Biochemist: The target is orotate phosphoribosyltransferase from Chloroflexota, an enzyme of pyrimidine synthesis. The surface our 63-residue minibinder covers is largely helical, rich in aromatic side chains and dotted with positive charge, with loops at its edge.
Target sequence: MVQTERMTGLINEVRAAGFLTEGHFKFRSGLHSLVLLDRDRLLSDPHLASRMGYAIAKHYFLNRADVVATPSVWGAGLAQWVGYFLEPRRPVVYPTSNMEFSPAAREQLNGKRVLIIDNLVLSGRTIQEFVQAVARAEGMPIGIGALADFSGIEFPIPVFGLLNPSLGIFDPAKCPECAAGNSAVEVGY
Starting binder sequence: FELNPDDENFTVEEVRELLDEGIINEDEAEITVKFMEKFREEFGEPSDEEYEEIKRIVREAKQ

This is the structural model for those sequences.
């Protein structure tokens, strides 16, 4: 695979724009991270969002997803781009506020292969709950796509992140920056 | 911190390898051409030369 040459386009743009930063960050999950993605700026830019959606759709091109589903407002734009680029194009389904589905949404999920898209996987709790919600609607979750997976969890279905920060994610007790006495910056995720 | 190595788009090498190894069949290879078409329409790449070569590889696999 000539991955280095191909990856430089999107990754270089993300780095050059300053959307990938190194530091000491504390997530709402309680985990610490040595890197941060500026999700808000990345997903507010249609050019970057569309390229990221394409990359996720490409990753899953053989999985024959029937429908795309997303648990979050921040994941919705990315999910629309993923559905747009899948071949053939696929509908995108959204939950209600209580992690349930309307009757019409259940009809779109029932018996279908469901590709789940979110912006970031942080603690993994939202995704785990949403996988169960899709299963309760009789959908078949086949994979998860996101900008990055910060959870450190092994899921029972594939997870594809455009960025893989796993070596830089720690419980506070094992965090090298905490051991060095450095303060963490709290992030709203 | 490690970046995911997956390419943004399909390459001639990638498509040929997938076909040669039997990972994809000719119908699935046709999907890679459609992905390339969408990428070209939205983002303006790859070059005509690379795109035509992938289409040639897929046509050969179907025969």
């Amino acid at each position: 695979m000539v991955q280095t040459e191909r990856m430089t386009g999107l990754i270089n743009e993300v780095r050059a724009a300053g959307f990938l930063t190194e530091g000491h960050f504390k997530f709402r999950s309680g985990l610490h991270s040595l890197v941060l993605l500026d999700r808000d700026r990345l997903l507010s830019d249609p050019h970057l969002a569309s390229r990221m959606g394409y990359a996720i759709a490409k990753h899953y091109f053989l999985n024959r997803a029937d429908v795309v589903a997303t648990p979050s407002v921040w994941g919705a734009g990315l999910a629309q781009w993923v559905g747009y680029f899948l071949e053939p194009r696929r509908p995108v389904v959204y939950p209600t506020s209580n992690m349930e589905f309307s009757p019409a949404a259940r009809e779109q999920l029932n018996g279908k292969r469901v590709l789940i898209i979110d912006n970031l996987v942080l603690s993994g709790r939202t995704i785990q709950e949403f996988v169960q919600a899709v299963a309760r609607a009789e959908g078949m979750p086949i994979g998860i796509g996101a900008l990055a997976d910060f959870s450190g969890i092994e899921f029972p279905i594939p997870v594809f992140g455009l960025l893989n920060p796993s070596l830089g994610i720690f419980d506070p007790a094992k965090c090298p920056e905490c051991a060095a006495g450095n303060s963490a910056v709290e992030v709203g995720y | 911190f490690e970046l995911n190595p997956d390419d943004e788009n399909f390459t001639v090498e990638e498509v040929r390898e997938l076909l040669d190894e039997g990972i994809i069949n000719e119908d699935e290879a046709e999907i890679t051409v459609k992905f390339m078409e969408k990428f070209r329409e939205e983002f303006g790449e790859p070059s005509d030369e690379e795109y035509e070569e992938i289409k040639r590889i897929v046509r050969e696999a179907k025969q």
What holds the two together at the outset?

Structural biologist: Mostly the binder's second helix. Its Phe35 packs among the target's Tyr54, Ala57, Lys58 and Phe61, and its Lys38 forms a salt bridge with target Glu87. The binder's N-terminal loop adds Phe10, against target Lys58 and Phe61, and Glu8, paired with target Arg51. All of this is modelled: structures and binding effects alike are calculated, not measured, and only experiments could confirm them.

Biochemist: Take the starting design as the baseline. The first variant combines Glu2Met, in the N-terminal loop, with Lys34Trp, on helix 2. What happens?

Structural biologist: Computed binding goes down sharply, so the baseline stays. In it, Glu2 pairs backbone to backbone with target Asn164, and Lys34 lies against target Glu87. The variant has no reliable modelled pose, so its new contacts are unknown. Tryptophan's bulk may be awkward beside Glu87, but the two mutations can't be separated.

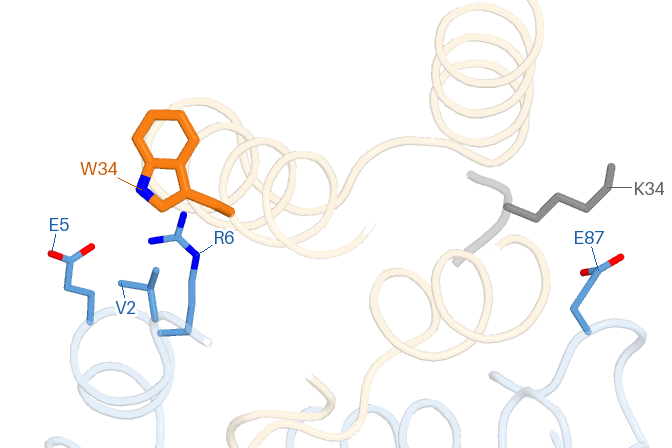
Lys34Trp laid onto the earlier design's pose, near target Val2, Glu5, Arg6 and Glu87, with the old side chain in gray, the new one in orange and the target in blue. The close-ups each come from a single predicted structure, whose polar contacts are dashed; the text counts only contacts that most of the models share.

Biochemist: Next, Asn9Gln in the loop and Glu14Asp on helix 1, both near target Lys58 and Tyr54.

Structural biologist: This pair comes out behind in the prediction, and the baseline is kept. Asn9 hydrogen-bonds to target Tyr54 and packs on it, while Glu14 forms a salt bridge with target Lys58. How the replacements sit can't be modelled with confidence. Aspartate keeps the negative charge but is shorter, so it may reach Lys58 less well.

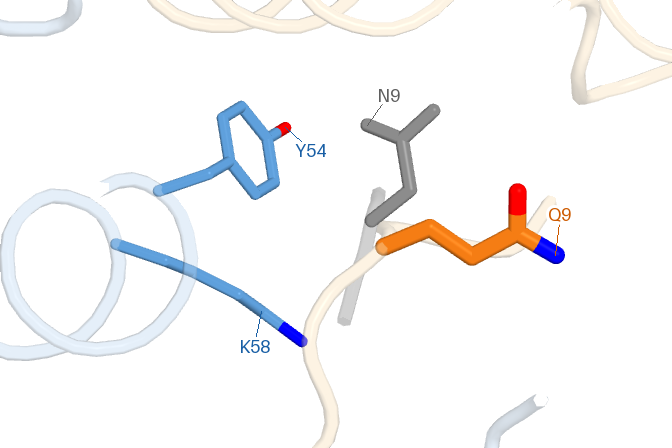
Asn9Gln, with target Tyr54 and Lys58.

Biochemist: Now four at once: Pro5Ala and Glu8Ala in the loop, Glu28Lys at the start of helix 2, and Glu50Val on helix 3. How does that compare?

Structural biologist: Predicted affinity is essentially unchanged, so the baseline stays. Two salt bridges vanish, Glu8 with target Arg51 and Glu50 with target Arg6. Residue 28 packs on target Leu62 either way, and residue 5 has no steady contact before or after. The binder also settles in a different pose, which may make up for the lost charge pairs, so this isn't a clean test of any one position.

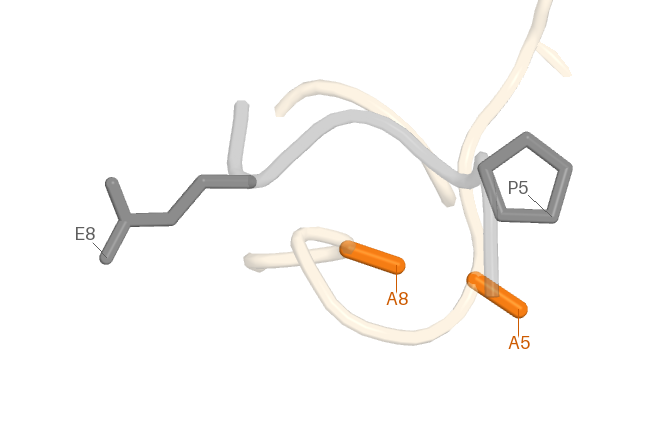
Pro5Ala and Glu8Ala, with the old binder laid onto the new pose; no target residue is close enough to be drawn.

Biochemist: What about Asn9Met, Phe35Ile, Lys38Met and Glu50Trp together?

Structural biologist: Predicted binding is much weaker, and the baseline holds. The set touches the core of helix 2. There, Phe35 fills the space between target Tyr54, Phe61 and Glu87, and its backbone hydrogen-bonds to Tyr54. Lys38 pairs with Glu87, and its side chain also bonds to the backbone of target Phe85 and Leu86. Asn9 and Glu50 contact target Tyr54 and Arg6. No trustworthy pose exists for the variant, but methionine can't supply lysine's charge, which is a likely part of the loss.

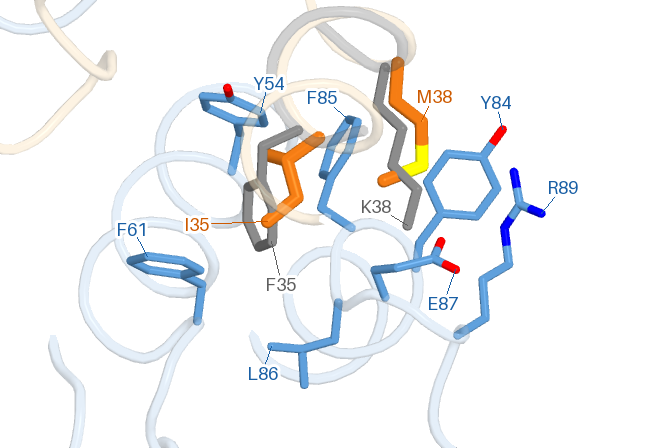
Phe35Ile and Lys38Met, with target Tyr54, Phe61, Tyr84, Phe85, Leu86, Glu87 and Arg89.

Biochemist: The next variant pairs Asn4Thr, in the loop, with Thr32Trp, on helix 2.

Structural biologist: It falls behind the baseline in the prediction and isn't adopted. Asn4 packs on target Phe160 and Leu162, and its side chain hydrogen-bonds to the backbone of Gly161. Thr32 rests on target Phe61. The new contacts can't be read with confidence. Tryptophan may simply be too large for the space threonine occupies, though Asn4Thr could be at fault instead.

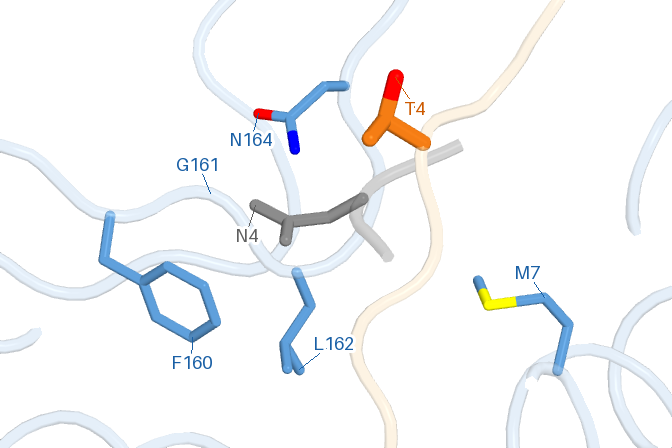
Asn4Thr, with target Met7, Phe160, Gly161, Leu162 and Asn164.

Biochemist: Asn9Gln returns, this time with Lys34Ile on helix 2. Where does that land?

Structural biologist: Computed binding goes up, and both mutations are carried into a new baseline. The contacts don't readily say why. Gln9 only grazes target Tyr54 and Lys58, losing asparagine's hydrogen bond. Ile34 still packs on target Glu87, though without lysine's charge, and Phe35 no longer touches Glu87. What we can say is that Gln9 is tolerated in this company, so Glu14Asp becomes the likelier culprit in the earlier pairing.

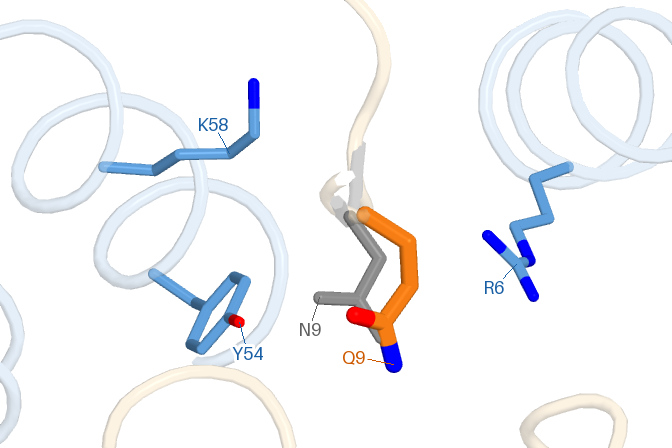
Asn9Gln, with target Arg6, Tyr54 and Lys58.

Biochemist: On that new baseline, consider two loop mutations, Pro5Glu and Phe10Val.

Structural biologist: A large drop in predicted affinity, so neither is kept. Pro5 has no steady contact with the target. Phe10 packs on target Lys58 and Phe61, and valine is smaller and lacks the aromatic ring, so lost packing there is a reasonable guess. The variant's pose is too uncertain to check it, and Pro5Glu may contribute.

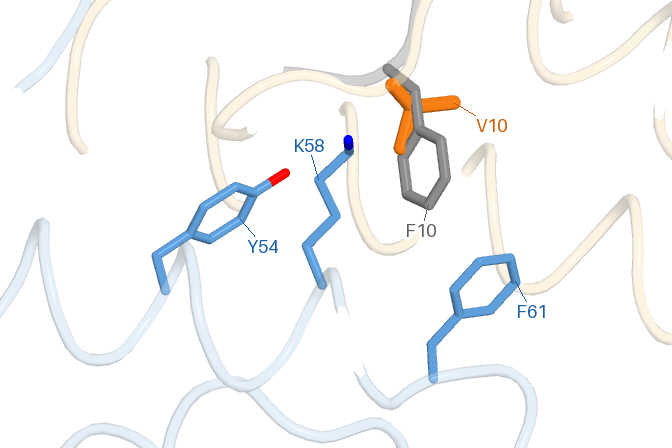
Phe10Val, with target Tyr54, Lys58 and Phe61.

Biochemist: Then another set of four: Asp7Lys in the loop, Asp20Glu on helix 1, and Ile31Lys and Glu42Val on helix 2.

Structural biologist: This one comes out ahead in the prediction, and all four mutations join the baseline. Residue 7 bonds to target Lys58 through its backbone, so that link survives the new side chain. Residue 20 touches nothing. Lys31 packs on target Phe61 and Glu87 just as isoleucine did, and its positive charge may suit Glu87. Val42 gives up a hydrogen bond to target Tyr84 but stays on Phe85. Elsewhere, Gln9 now bonds to and packs on target Tyr54, and Leu18 reaches Leu62, while Phe1 leaves Asn164 and Glu28 leaves Leu62. The gain belongs to the set, not to any one member.

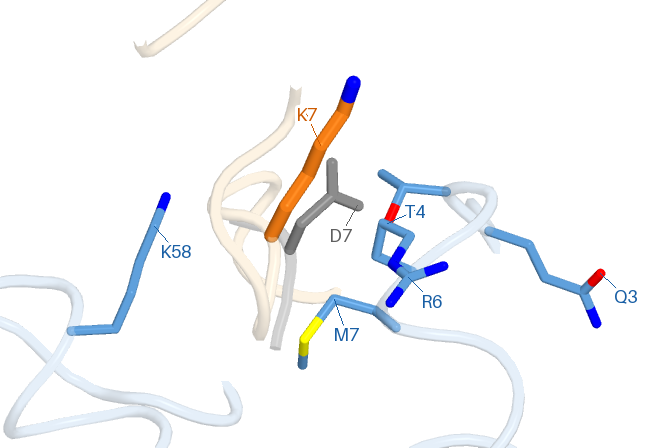
Asp7Lys, with target Gln3, Thr4, Arg6, Met7 and Lys58.

Biochemist: Against this updated baseline, what do Glu2Asp, Asn4Asp, Phe35Tyr and Lys38Tyr do?

Structural biologist: Predicted binding is far weaker, and the baseline is unchanged. Phe35 and Lys38 hold the positions already described, with Lys38 in its salt bridge to target Glu87. Glu2 packs on target Leu167, and Asn4 sits against Phe160, Leu162 and Asn164 while bonding to the backbone of Gly161. No dependable pose emerges. Tyrosine has no positive charge to offer Glu87, which probably hurts, but four changes together leave the blame shared.

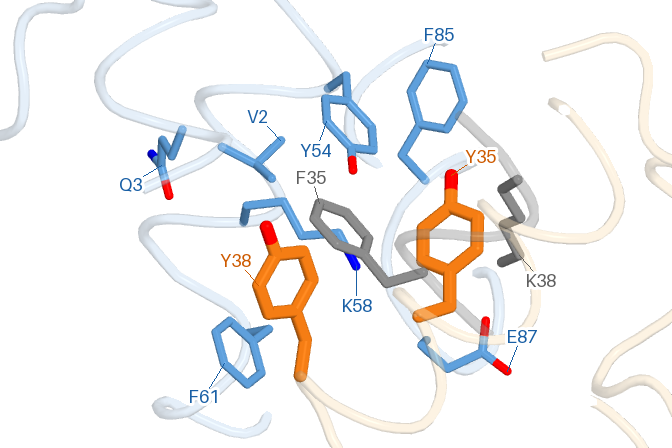
Phe35Tyr and Lys38Tyr, with target Val2, Gln3, Tyr54, Lys58, Phe61, Phe85 and Glu87.

Biochemist: Thr32Ile on helix 2 comes with Ser47Pro, in the loop that follows. What is the effect?

Structural biologist: Predicted affinity increases, and both mutations are carried forward. Residue 32 packs on target Phe61 before and after. Isoleucine is more greasy than threonine, without tryptophan's bulk, so it may suit that aromatic neighbor better. Residue 47 has no steady contact in either form, so any help from proline would have to be indirect.

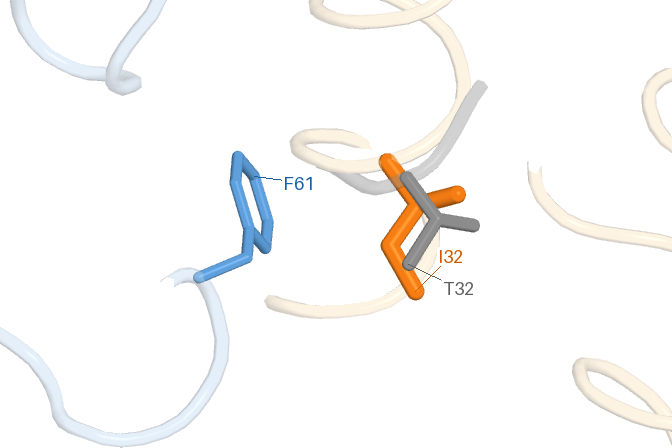
Thr32Ile, with target Phe61.

Biochemist: Building on that, the next variant has Leu3Ile, Glu8Leu, Lys38Arg and Phe43Tyr.

Structural biologist: It is weaker in the prediction, so the baseline stands. Residue 3 moves from target Lys58 to Met7 and Ile11. Leu8 loses the salt bridge to target Arg51 and hardly contacts anything. Arg38 keeps its salt bridge with Glu87 but drops the bond to Tyr84's backbone. Tyr43 gains hydrogen bonds to Ser50 and to the backbone of His47 and Arg51, yet leaves Phe85. Losing a negative charge opposite Arg51 is one plausible cost, and the new bonds at residue 43 don't rescue the set.

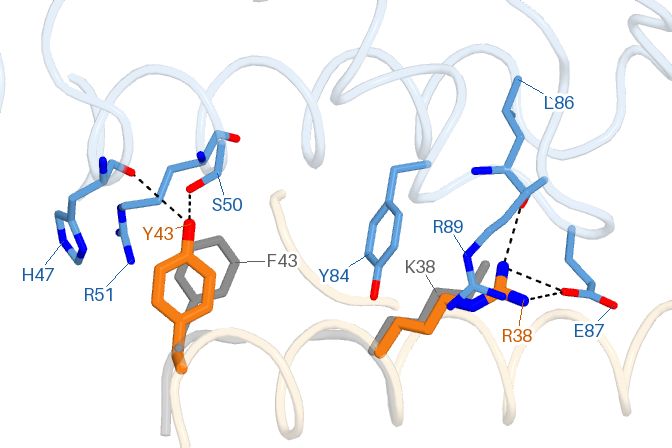
Lys38Arg and Phe43Tyr, with target His47, Ser50, Arg51, Tyr84, Leu86, Glu87 and Arg89.

Biochemist: Two positions away from the target now: Arg40Ile on helix 2 and Glu60Arg on helix 3.

Structural biologist: Computed binding falls a long way, and the baseline is retained. Neither original residue steadily touches the target, so the contacts don't explain the drop. The variant can't be placed with confidence either. The effect could lie in the binder's own fold, but nothing here shows that.

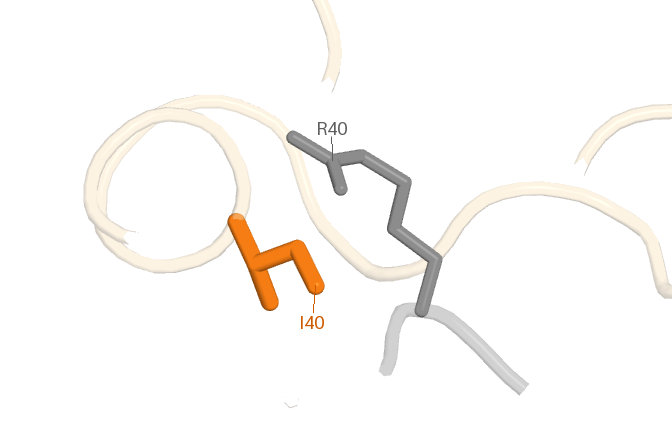
Arg40Ile laid onto the earlier design's pose; no target residue is close enough to be drawn.

Biochemist: And Glu26Ala on helix 2 with Ala61Leu on helix 3?

Structural biologist: Predicted binding holds level, and the baseline isn't replaced. Both positions lack steady target contacts before and after, which fits a neutral result. The one difference at the interface is that Val42 no longer packs on target Trp81.

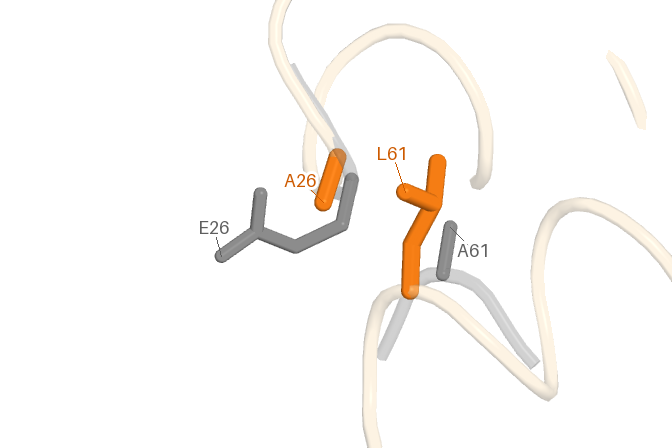
Glu26Ala and Ala61Leu; no target residue is close enough to be drawn.

Biochemist: Helix 2 again, with Met36Gln and Val42Glu.

Structural biologist: No real change in the prediction, so the baseline remains. Met36 only brushes target Tyr54, whereas Gln36 hydrogen-bonds to it. Glu42 bonds to target Tyr84 and keeps Phe85 but gives up Trp81. Phe1 picks up Leu37 and Phe150, and Leu3 picks up Met7. Against that, Gln9 loses its bond to Tyr54, and Lys38 its bond to Tyr84's backbone. Polar gains and losses seem roughly to cancel.

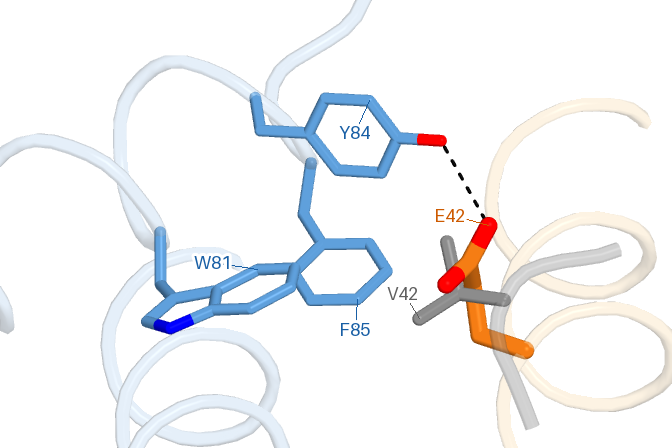
Val42Glu, with target Trp81, Tyr84 and Phe85.

Biochemist: How about Glu28Trp together with Lys31Ile?

Structural biologist: Far behind the baseline in the prediction, and set aside. In the baseline, Glu28 forms a salt bridge with target Arg64. Trp28 packs on Arg64, Phe61 and Leu62 instead, and Ile31 still lies on Phe61 and Glu87. The pose shifts, though, pulling Leu18 off Leu62 and Val42 off Trp81. More greasy contact at residue 28 evidently doesn't compensate, perhaps because both mutations remove charges that suit their neighbors.

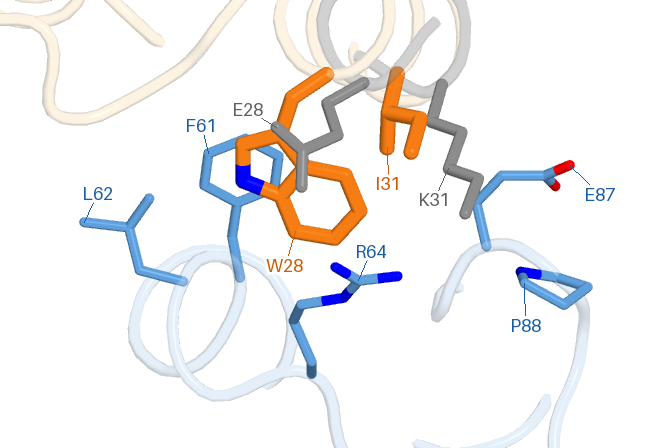
Glu28Trp and Lys31Ile, with target Phe61, Leu62, Arg64, Glu87 and Pro88.

Biochemist: Next, Glu8Arg in the loop and Glu28Met on helix 2.

Structural biologist: Predicted affinity decreases, and the baseline stays. Arg8 loses the salt bridge to target Arg51 and makes only loose contact with Met7, Tyr54, Ala55 and Lys58. Met28 swaps its salt bridge for packing on Phe61, Leu62 and Arg64. Phe43 gains Tyr54, while Val42 leaves Trp81. A positive side chain in such a positive neighborhood is a probable handicap, though Glu28Met may share the blame.

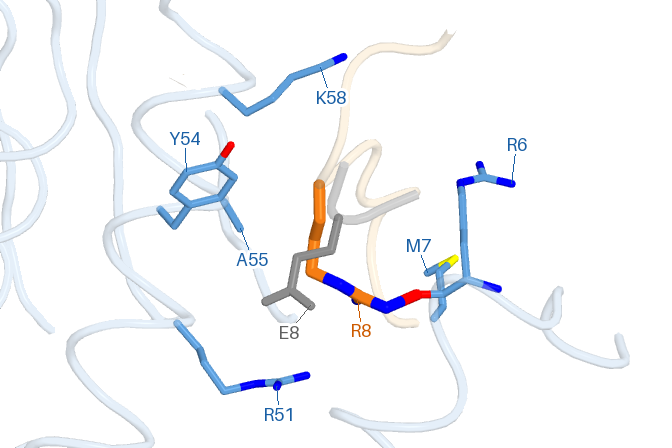
Glu8Arg, with target Arg6, Met7, Arg51, Tyr54, Ala55 and Lys58.

Biochemist: Glu8Asp and Phe35Leu make the next variant.

Structural biologist: Predicted binding is much weaker, so neither is adopted. Asp8 keeps the salt bridge to target Arg51, and its backbone gains a bond to Tyr54, but it leaves Met7. Leu35 retains Tyr54, Lys58, Phe61 and Phe85 yet loses Ala57 and the backbone bond to Tyr54. Gln9 also stops packing on Tyr54, and Glu14 loses its salt bridge with Lys58. Leucine lacks phenylalanine's aromatic ring, a likely weakness among these aromatic neighbors.

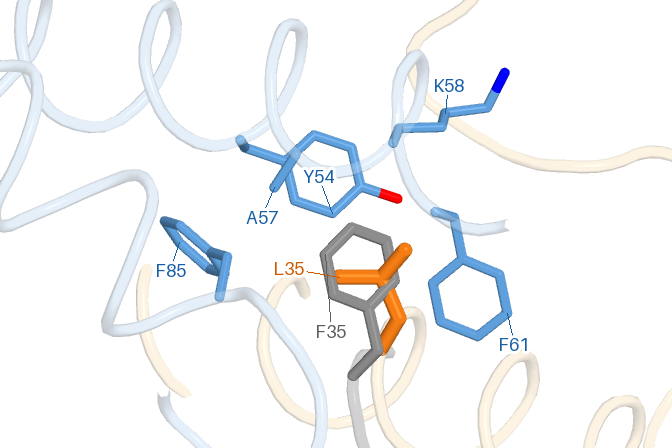
Phe35Leu, with target Tyr54, Ala57, Lys58, Phe61 and Phe85.

Biochemist: And Glu28Leu with Val42Ala, both on helix 2?

Structural biologist: Another steep fall in computed binding, and the baseline is untouched. Leu28 packs on target Phe61 and Leu62 but can't pair with Arg64. Ala42 keeps Phe85 and loses Trp81, as expected of a smaller side chain. The binder also adopts a different pose, so the loss can't be pinned on either mutation.

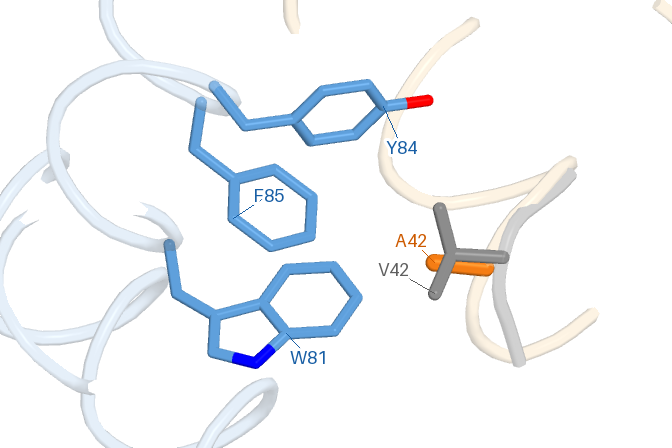
Val42Ala, with target Trp81, Tyr84 and Phe85.

Biochemist: Which design leads overall, then?

Structural biologist: The one that gained Thr32Ile and Ser47Pro, on top of Asn9Gln, Lys34Ile, Asp7Lys, Asp20Glu, Ile31Lys and Glu42Val. Its predicted binding is far stronger than the starting design's.
Final binder sequence: FELNPDKEQFTVEEVRELLEEGIINEDEAEKIVIFMEKFREVFGEPPDEEYEEIKRIVREAKQ

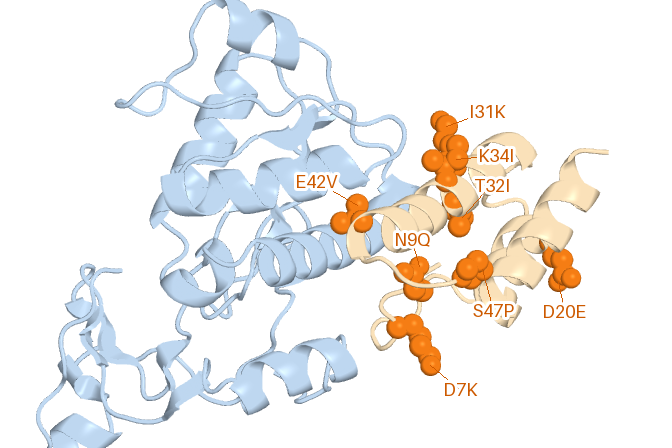
The whole final complex, with the target in pale blue, the binder in pale orange, and the side chains that differ from the start as orange spheres.

Biochemist: So what does this target want from a binder?

Structural biologist: The predictions favor a helix carrying phenylalanine at 35 and lysine at 38. Isoleucine, tyrosine and leucine at 35 all appear in variants that fall far behind, and no replacement for Lys38 helps, even arginine, which keeps the charge. Around them, the best design has isoleucine at 32 and 34, where the variants with tryptophan lose, lysine at 31 near target Glu87, and valine at 42 against Trp81 and Phe85. Glutamate at 42 does about as well in its one later test.

Biochemist: And the loop and the charged rim?

Structural biologist: Phenylalanine at 10 looks worth keeping, as do glutamates facing the target's positive residues: Glu8 at Arg51, Glu14 at Lys58 and Glu28 at Arg64. The support is uneven, since a variant with alanine at 8 and lysine at 28 ties with the starting design, in a different pose. What to avoid is trading those charges for greasy bulk, shrinking the aromatic side chains, or assuming that positions off the interface are free to change, given the variant with Arg40Ile and Glu60Arg. Nearly every lesson comes from mutations made together, so single changes would be the way to test them.